A nanobody against a papain-family protein from Zophobas morio

The surface this nanobody covers is made mostly of loops, with a little helix and strand beside them, and it mixes tyrosines, glycines and polar residues. It belongs to the peptidase C1A papain C-terminal domain-containing protein of Zophobas morio, and the sequence used may be just one domain of that protein.

Target sequence: MLFDTNNETSQSVTKINGVYDLLSGDENSLAKAVANNGPVSVGIDATDQLQFYNGGVLYDSTCNDRDLNHGVLVVGYGSEDGYDYWIVKNSWGPQWGESDFYRPIRNHGNNCGIATAASYPSS

Starting nanobody: QVQLVESGGGSAQPGGSLRLSCAVSGSISSSDILGWFRQAPGKQRELVARISSKGDYTNYADSVKGRFTISRDNGWNTVYLQSNSLKPEDSAVYYCNVDKGDGGILGRNQYWGQGTQVTVSS

Computed backbone of the complex, before any changes:
Amino acid sequence: MLFDTNNETSQSVTKINGVYDLLSGDENSLAKAVANNGPVSVGIDATDQLQFYNGGVLYDSTCNDRDLNHGVLVVGYGSEDGYDYWIVKNSWGPQWGESDFYRPIRNHGNNCGIATAASYPSS
Amino acid sequence: QVQLVESGGGSAQPGGSLRLSCAVSGSISSSDILGWFRQAPGKQRELVARISSKGDYTNYADSVKGRFTISRDNGWNTVYLQSNSLKPEDSAVYYCNVDKGDGGILGRNQYWGQGTQVTVSS
């Protein structure tokens, strides 16, 4: 997986061995990729706050957008009570979150780096 | 416990400007989200603008983008809505809101001000 953090680059989708890397940090590009291409593999900064998550739209104010430590799958997005959110499949079992899914806030500063290192396979 | 007091409402002509203020008392943490909503007679309350507690991210309703600006002071004691290029359809009661993230979960613990009337003459 390749990351392009160069400040002067016109960030673009980079295809490597049948995998597209999305423009880093761009949540609009991630939403388009999920809508058009299906689920997108992403990294996040998973924190203790996420570990205790049991439902709802999550805004984690303790994470950062660059030190990613956990891989998850973005499968959709939506809005609830004026908050945009992602629909994310985790791997911590059906007792965690919303049956192993969670809904992190979307369009609120690339929370926990969800759009930092997004990639998906080409078909 | 958070208390919210709006001010700065009143009458304006089309194309005019008003600056709404919301005095916030009580604790605000980094997990909290602050905002402005409005409700016209016979309509549902709608989001106008939101700002992160740090002041670094904002969201606007499409109907106000480019005309309204949400902001805050450095101490998080006051949240502002600078409302420019006002239209008659902006007439509503405007409410300040704090959504206190309980464990980071939004929507469960919200505080509202009493509202301030904005009237734009037709």
């Amino acid at each position: 997986m390749l990351f392009d953090t160069n400040n002067e680059t016109s960030q673009s989708v980079t295809k490597i061995n049948g995998v597209y890397d999305l423009l880093s940090g761009d949540e609009n590009s991630l939403a388009k990729a999920v809508a058009n291409n299906g689920p997108v593999s992403v990294g996040i900064d998973a924190t203790d706050q996420l570990q205790f998550y049991n439902g709802g739209v999550l805004y984690d104010s303790t994470c950062n957008d660059r030190d990613l430590n956990h891989g998850v799958l973005v499968v959709g997005y939506g809005s609830e009570d004026g908050y945009d959110y992602w629909i994310v499949k985790n791997s911590w079992g059906p007792q965690w979150g919303e049956s192993d899914f969670y809904r992190p806030i979307r369009n609120h500063g690339n929370n926990c780096g969800i759009a930092t290192a997004a990639s998906y396979p080409s078909s | 416990q958070v208390q919210l007091v709006e001010s700065g409402g009143g009458s304006a002509q089309p194309g005019g400007s008003l600056r709404l203020s919301c005095a916030v008392s009580g604790s605000i943490s980094s997990s909290d989200i602050l905002g402005w909503f409005r409700q016209a007679p016979g309509k549902q309350r709608e989001l106008v603008a939101r700002i992160s507690s740090k002041g670094d991210y904002t969201n606007y309703a499409d109907s106000v983008k480019g005309r309204f600006t949400i902001s805050r002071d450095n101490g998080w004691n006051t949240v502002y809505l600078q409302s420019n290029s006002l239209k008659p359809e902006d007439s509503a009661v405007y409410y300040c809101n704090v959504d206190k993230g309980d464990g980071g979960i939004l929507g469960r613990n919200q505080y509202w001000g009493q509202g301030t009337q904005v009237t734009v003459s037709s």

Residues are numbered sequentially along each chain, without an antibody numbering scheme. All structures and effects here come from comparing computed models, and none is measured. Each design is built on, and compared with, the best one so far, called the current lead, which at first is the starting nanobody. Substitutions are always in the binder, mainly in its three binding loops, CDR1, CDR2 and CDR3.

What does D99→A do in CDR3? It is predicted to impair binding severely, and the starting nanobody remains the current lead. The binder's D99 forms a hydrogen bond with target Y83 and rests against it. Alanine has no polar group to offer the tyrosine, and the modelled complex no longer settles into a reliable arrangement. The likely reading is that this polar contact helps hold CDR3 in place.

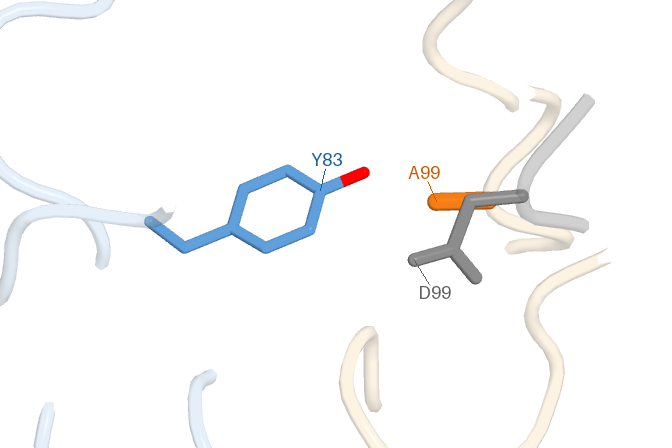
D99→A beside target Y83, with the old side chain in gray, the new one in orange and the target's residues in blue. Each close-up shows one of several predicted models, with close polar atoms joined by dashes; only those that persist from model to model count as bonds in the text.

How does the binder fare with R50→L + D99→Y? The pair is expected to hurt a great deal and is dropped. In CDR2, binder R50 hydrogen-bonds to the backbone of target G82 and lies against target Y83, the same tyrosine that binder D99 engages. Both charged side chains give way to uncharged ones, and no trustworthy placement of the binder emerges. This design alone cannot say which substitution is responsible.

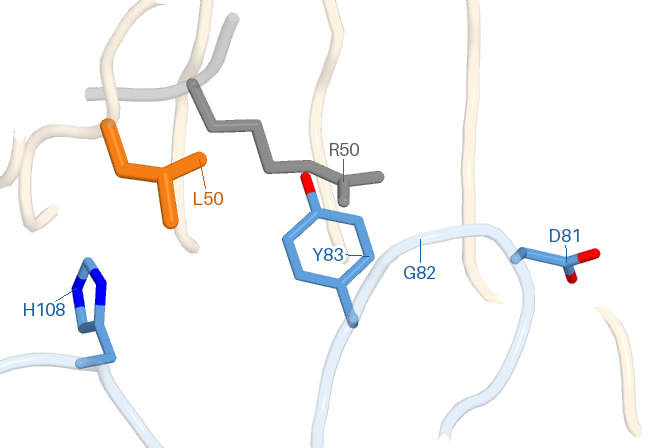
R50→L near target D81, G82, Y83 and H108.

What happens with I105→L in the binder's CDR3? Binding is predicted to be impaired, so isoleucine stays. It nestles against target Y53, G56 and L58, whereas leucine keeps Y53 and L58 but loses G56. The two side chains are the same size and similarly hydrophobic, but isoleucine branches closer to the backbone. That shape probably fits this shallow patch more snugly.

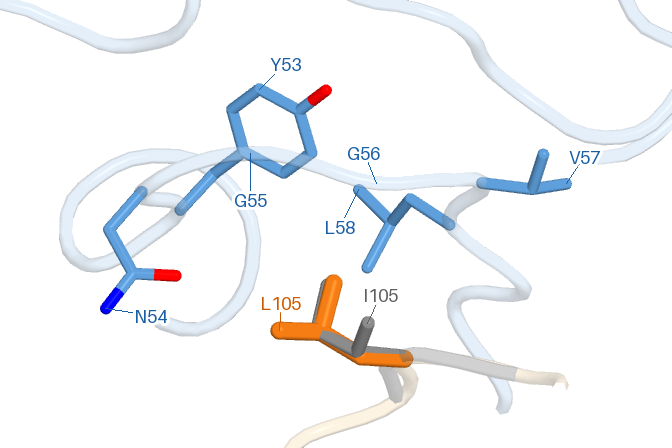
Binder I105→L beside the target stretch from Y53 to L58.

What comes of S31→N + G104→V? Together they are expected to hurt, and neither is kept. In CDR1, binder S31 only grazes target Y59 and S61, while asparagine hydrogen-bonds to target S61, including its backbone, and binder S30 gains a bond to that residue too. In CDR3, valine preserves the backbone hydrogen bond from binder G104 to target Y59 and adds packing on target Q49 and L58. However, the backbone of binder G103 loses its hydrogen bond to target Q49. Valine may restrict a turn that glycine makes easily, although the two substitutions cannot be separated. New contacts evidently do not guarantee a better prediction.

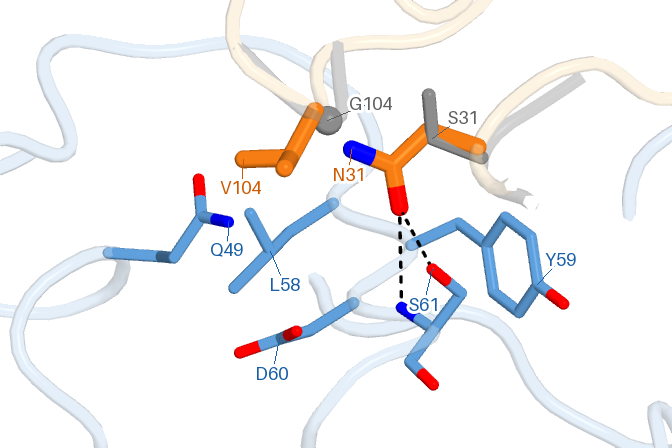
G104→V and S31→N with target Q49, L58, Y59, D60 and S61.

And D99→Y on its own? A large impairment of binding is predicted, and the current lead stands. The binder again has no dependable position on the target once the aspartate that bonds to target Y83 is gone. This substitution is therefore enough to account for the earlier result with R50→L, whose own effect remains unknown. With both a smaller and a larger replacement faring badly, position 99 seems to need a compact hydrogen-bonding partner for the tyrosine.

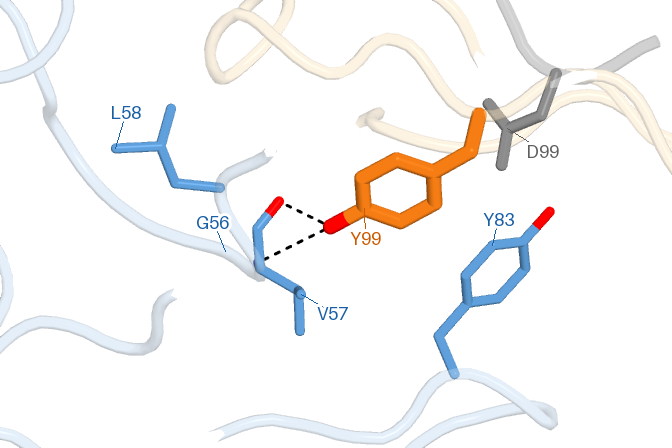
D99→Y with target G56, V57, L58 and Y83.

What is the effect of G107→R in CDR3? It is expected to make no real difference and is not carried forward. Binder G107 has no lasting contact with the target. Arginine reaches target E80, D81 and Y83 and forms salt bridges with the acidic residues, yet these contacts bring no predicted gain. One possibility is that exposed charge pairs only just repay the cost of shedding water and immobilizing a long side chain.

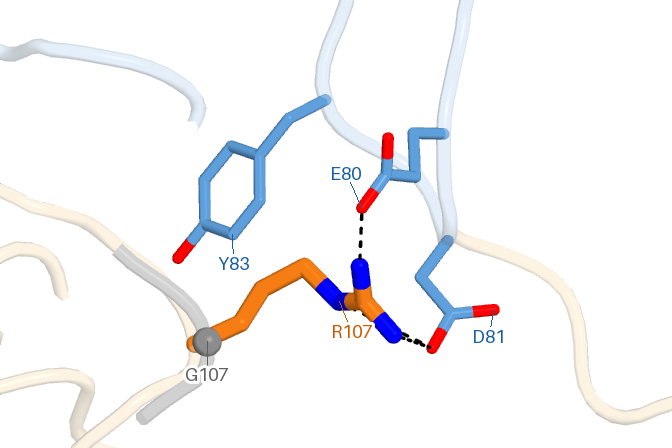
G107→R near target E80, D81 and Y83.

What follows from R50→D in CDR2? This substitution is predicted to improve binding, and the design becomes the current lead. The arginine's contacts with target G82 and Y83 disappear, and aspartate hydrogen-bonds to target H108 instead. The neighbours rearrange as well: binder D56 gains a hydrogen bond to target Y59, binder Y57 packs against that tyrosine, and binder N59 meets target H108. Binder I33 gives up its contacts with target Y83 and H108. A short acidic side chain is a natural partner for histidine, and it may let CDR2 settle more closely over this part of the surface.

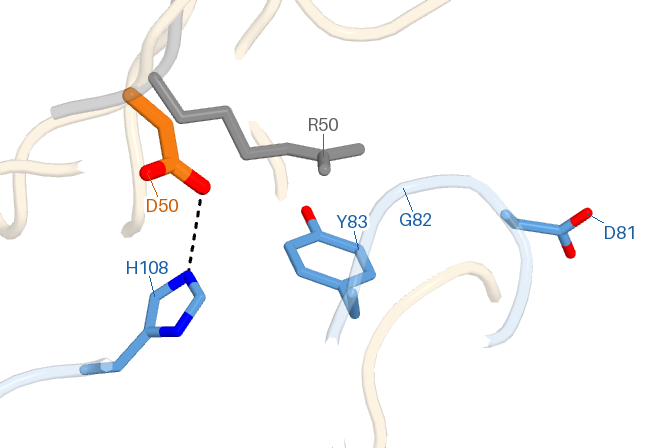
R50→D with target D81, G82, Y83 and H108.

Where does D50→R + D102→L leave the binder? It is expected to hurt, so the current lead keeps both aspartates. Arginine returns to target G82 and Y83, binder I33 regains target H108, and binder S30 picks up a hydrogen bond to target S61. The bond from position 50 to target H108 is lost, along with the contacts that binder D56, Y57 and N59 had just gained. Position 102 in CDR3 stays off the target with either side chain. The reversal at position 50 is the likelier cause, since it undoes a favorable substitution, but an indirect effect of leucine cannot be excluded.

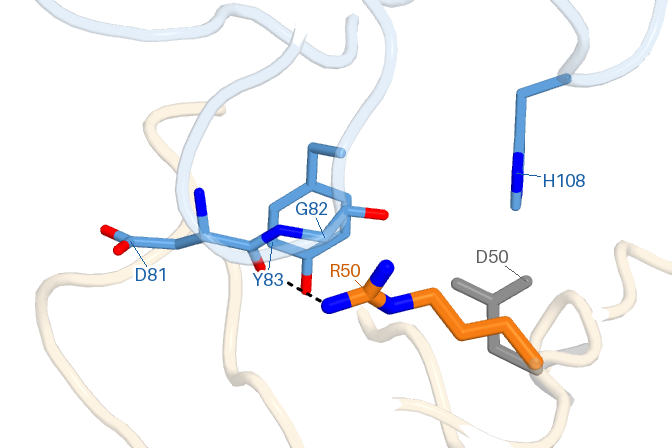
D50→R with target D81, G82, Y83 and H108.

What about R108→L in CDR3? Predicted binding is essentially unchanged, and arginine is retained. In the starting nanobody, binder R108 hydrogen-bonds to the backbone of target G55, but in the current lead it only brushes target N54, G55 and G56. Leucine makes no persistent contact at all. This edge position apparently contributes little, so there is little to lose.

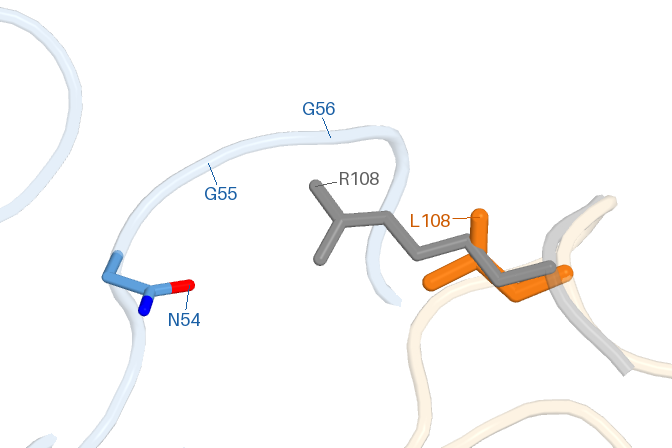
R108→L near target N54, G55 and G56.

How do I105→V + L106→E play out in the binder's CDR3? They are predicted to impair binding sharply and are discarded, with no convincing complex to inspect. In the current lead, binder I105 covers target Y53, G56 and L58. Binder L106 pairs its backbone with target V57 and sets its side chain against target Y59, Y83 and I105. Valine shortens one hydrophobic contact, while glutamate would put a charge among largely nonpolar neighbours. The charge looks the more disruptive, though neither substitution is tested alone.

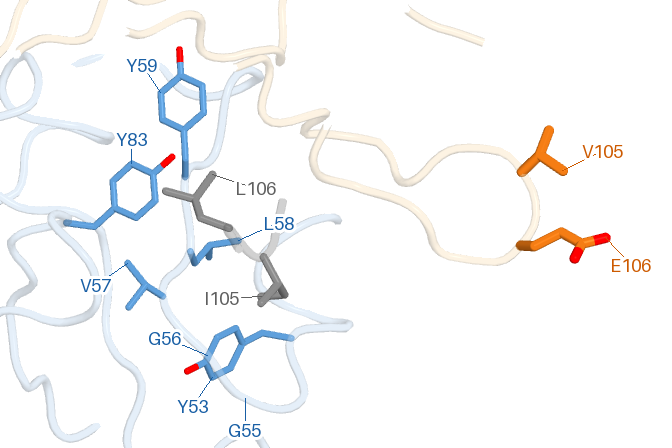
Binder I105→V + L106→E laid onto the earlier design's pose, with target Y53, G55 to Y59, and Y83.

What results from S30→D + Y57→W? The pair is expected to help greatly, and both substitutions pass into a new current lead. In CDR1, position 30 makes only glancing contact with target S61 before and after. In CDR2, tryptophan keeps the tyrosine's packing on target Y59, H108 and G109 and adds a hydrogen bond to target Y59, while binder D56 loses its own bond to that residue. The indole offers a broad face and a hydrogen-bond donor in the same side chain. That makes it the more plausible source of the gain, but a contribution from binder D30 remains possible.

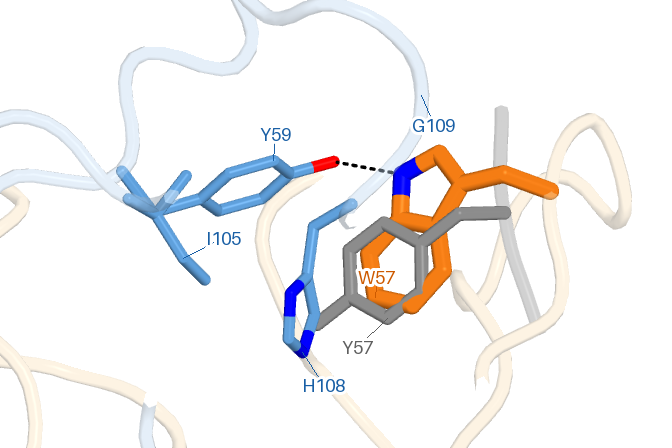
Y57→W with target Y59, I105, H108 and G109.

What do S52→T + N59→P do in CDR2? A large loss in binding is predicted, and the current lead is unchanged. Binder S52 scarcely reaches target Y59, whereas threonine packs on target Y59 and H108. Proline keeps the contact that binder N59 makes with target H108 but loses target N107. Although binder I33 gains target Y83 and binder I105 gains target G55, binder W57 loses both its hydrogen bond and its packing with target Y59. The added methyl group may crowd the tryptophan, or proline may distort the backbone nearby.

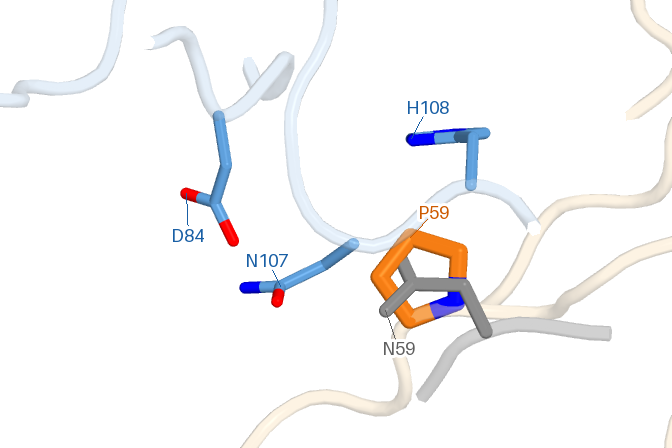
N59→P with target D84, N107 and H108.

How does I33→F in CDR1 turn out? It is expected to hurt badly, so isoleucine stays. Binder I33 rests on target Y59, and phenylalanine extends that contact to target I105 and H108. Binder R108 also recovers its hydrogen bond to the backbone of target G55, but binder W57 loses its bond to target Y59. The larger ring probably disturbs the fit of the tryptophan against this tyrosine.

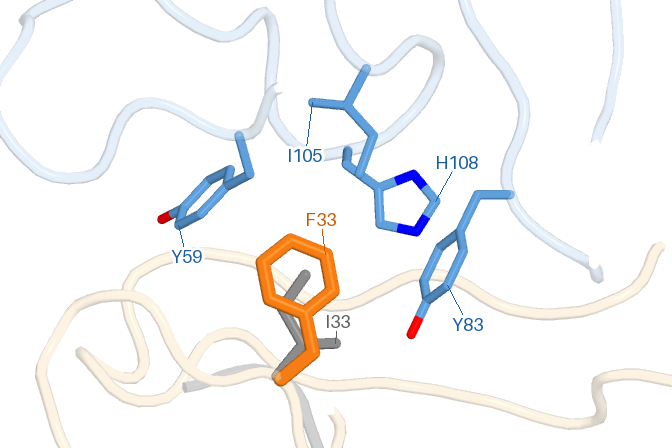
I33→F with target Y59, Y83, I105 and H108.

And I33→G at the same position? This too is predicted to impair binding severely and is set aside. Glycine removes the side chain that leans on target Y59 and makes the backbone more flexible, and the binder's placement becomes uncertain. Taken with the phenylalanine result, this suggests a space that needs filling but has room only for a medium-sized side chain.

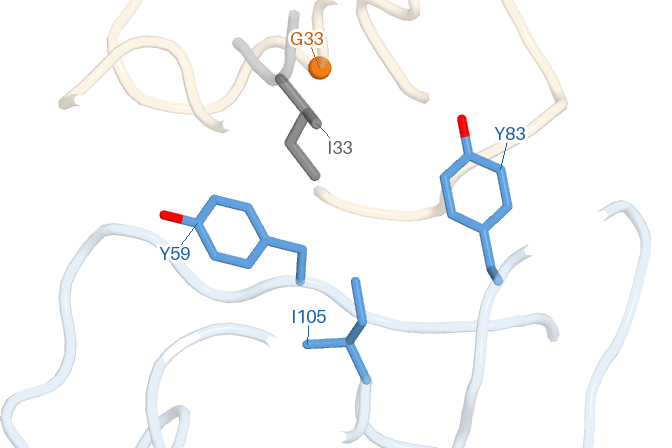
I33→G with target Y59, Y83 and I105.

What does W57→S do in CDR2? The substitution is expected to hurt considerably, and tryptophan is kept. Binder W57 hydrogen-bonds to target Y59 and spans target Y59, H108 and G109, while serine only skims G109. The binder shifts on the target, and binder N59 loses contact with target N107. A small hydroxyl side chain apparently cannot replace the broad aromatic surface that steadies CDR2.

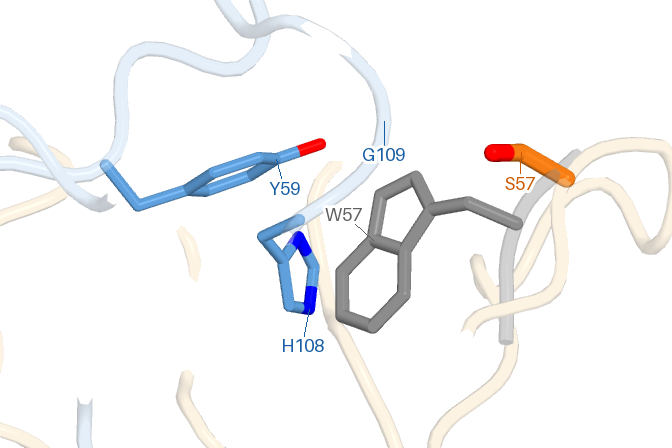
W57→S with target Y59, H108 and G109.

What happens with G103→D + L106→W in CDR3? Binding is predicted to be greatly impaired, so neither is adopted. Binder G103 normally bonds through its backbone to target Q49, and binder L106 fits among target Y59, Y83 and I105 while pairing its backbone with target V57. The variant yields no credible binding geometry. Tryptophan may be too bulky for the leucine's space, or aspartate may strain the glycine-rich turn, and the design does not distinguish these explanations.

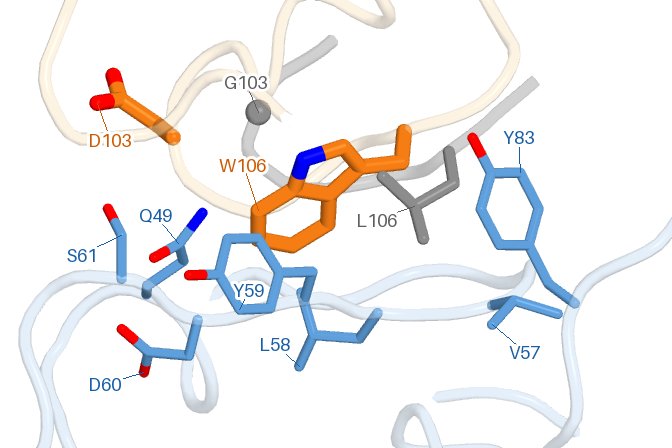
G103→D + L106→W laid onto the earlier design's pose, with target Q49, V57 to S61, and Y83.

The best design overall carries S30→D + R50→D + Y57→W. It is predicted to bind far better than the starting nanobody, and its interface is modelled with confidence.

Final nanobody: QVQLVESGGGSAQPGGSLRLSCAVSGSISDSDILGWFRQAPGKQRELVADISSKGDWTNYADSVKGRFTISRDNGWNTVYLQSNSLKPEDSAVYYCNVDKGDGGILGRNQYWGQGTQVTVSS

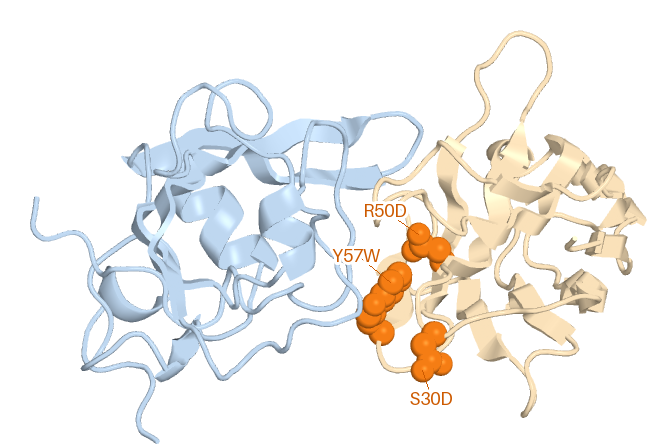
The whole final complex, with the target in pale blue, the binder in pale orange and the side chains that differ from the start as orange spheres.

What does this target want from a binder? The predictions favor an interface built around target Y59, Y83 and H108. In CDR1 and CDR2, that means a medium-sized hydrophobic I33 on target Y59, a short acidic D50 bonding to target H108, and a large aromatic W57 that covers both and bonds to the tyrosine. Binder N59 supports these at target N107 and H108, while binder K54 bonds to the backbone of target S61 and framework L47 touches target G82, though these last two are untested.

In CDR3, the predictions favor D99 for its hydrogen bond to target Y83 and isoleucine at 105 against target Y53, G56 and L58. They also favor keeping binder G103, G104 and L106, whose backbones bond to target Q49, Y59 and V57 respectively, although these positions are changed only in pairs of substitutions. They weigh against replacing binder D99, making position 33 much larger or smaller, shrinking position 57, or returning arginine to position 50, and they suggest caution with charge or bulk at 106. Extra contacts at the rim bring no predicted benefit here, and additions that disturb the central hydrogen bonds are best avoided.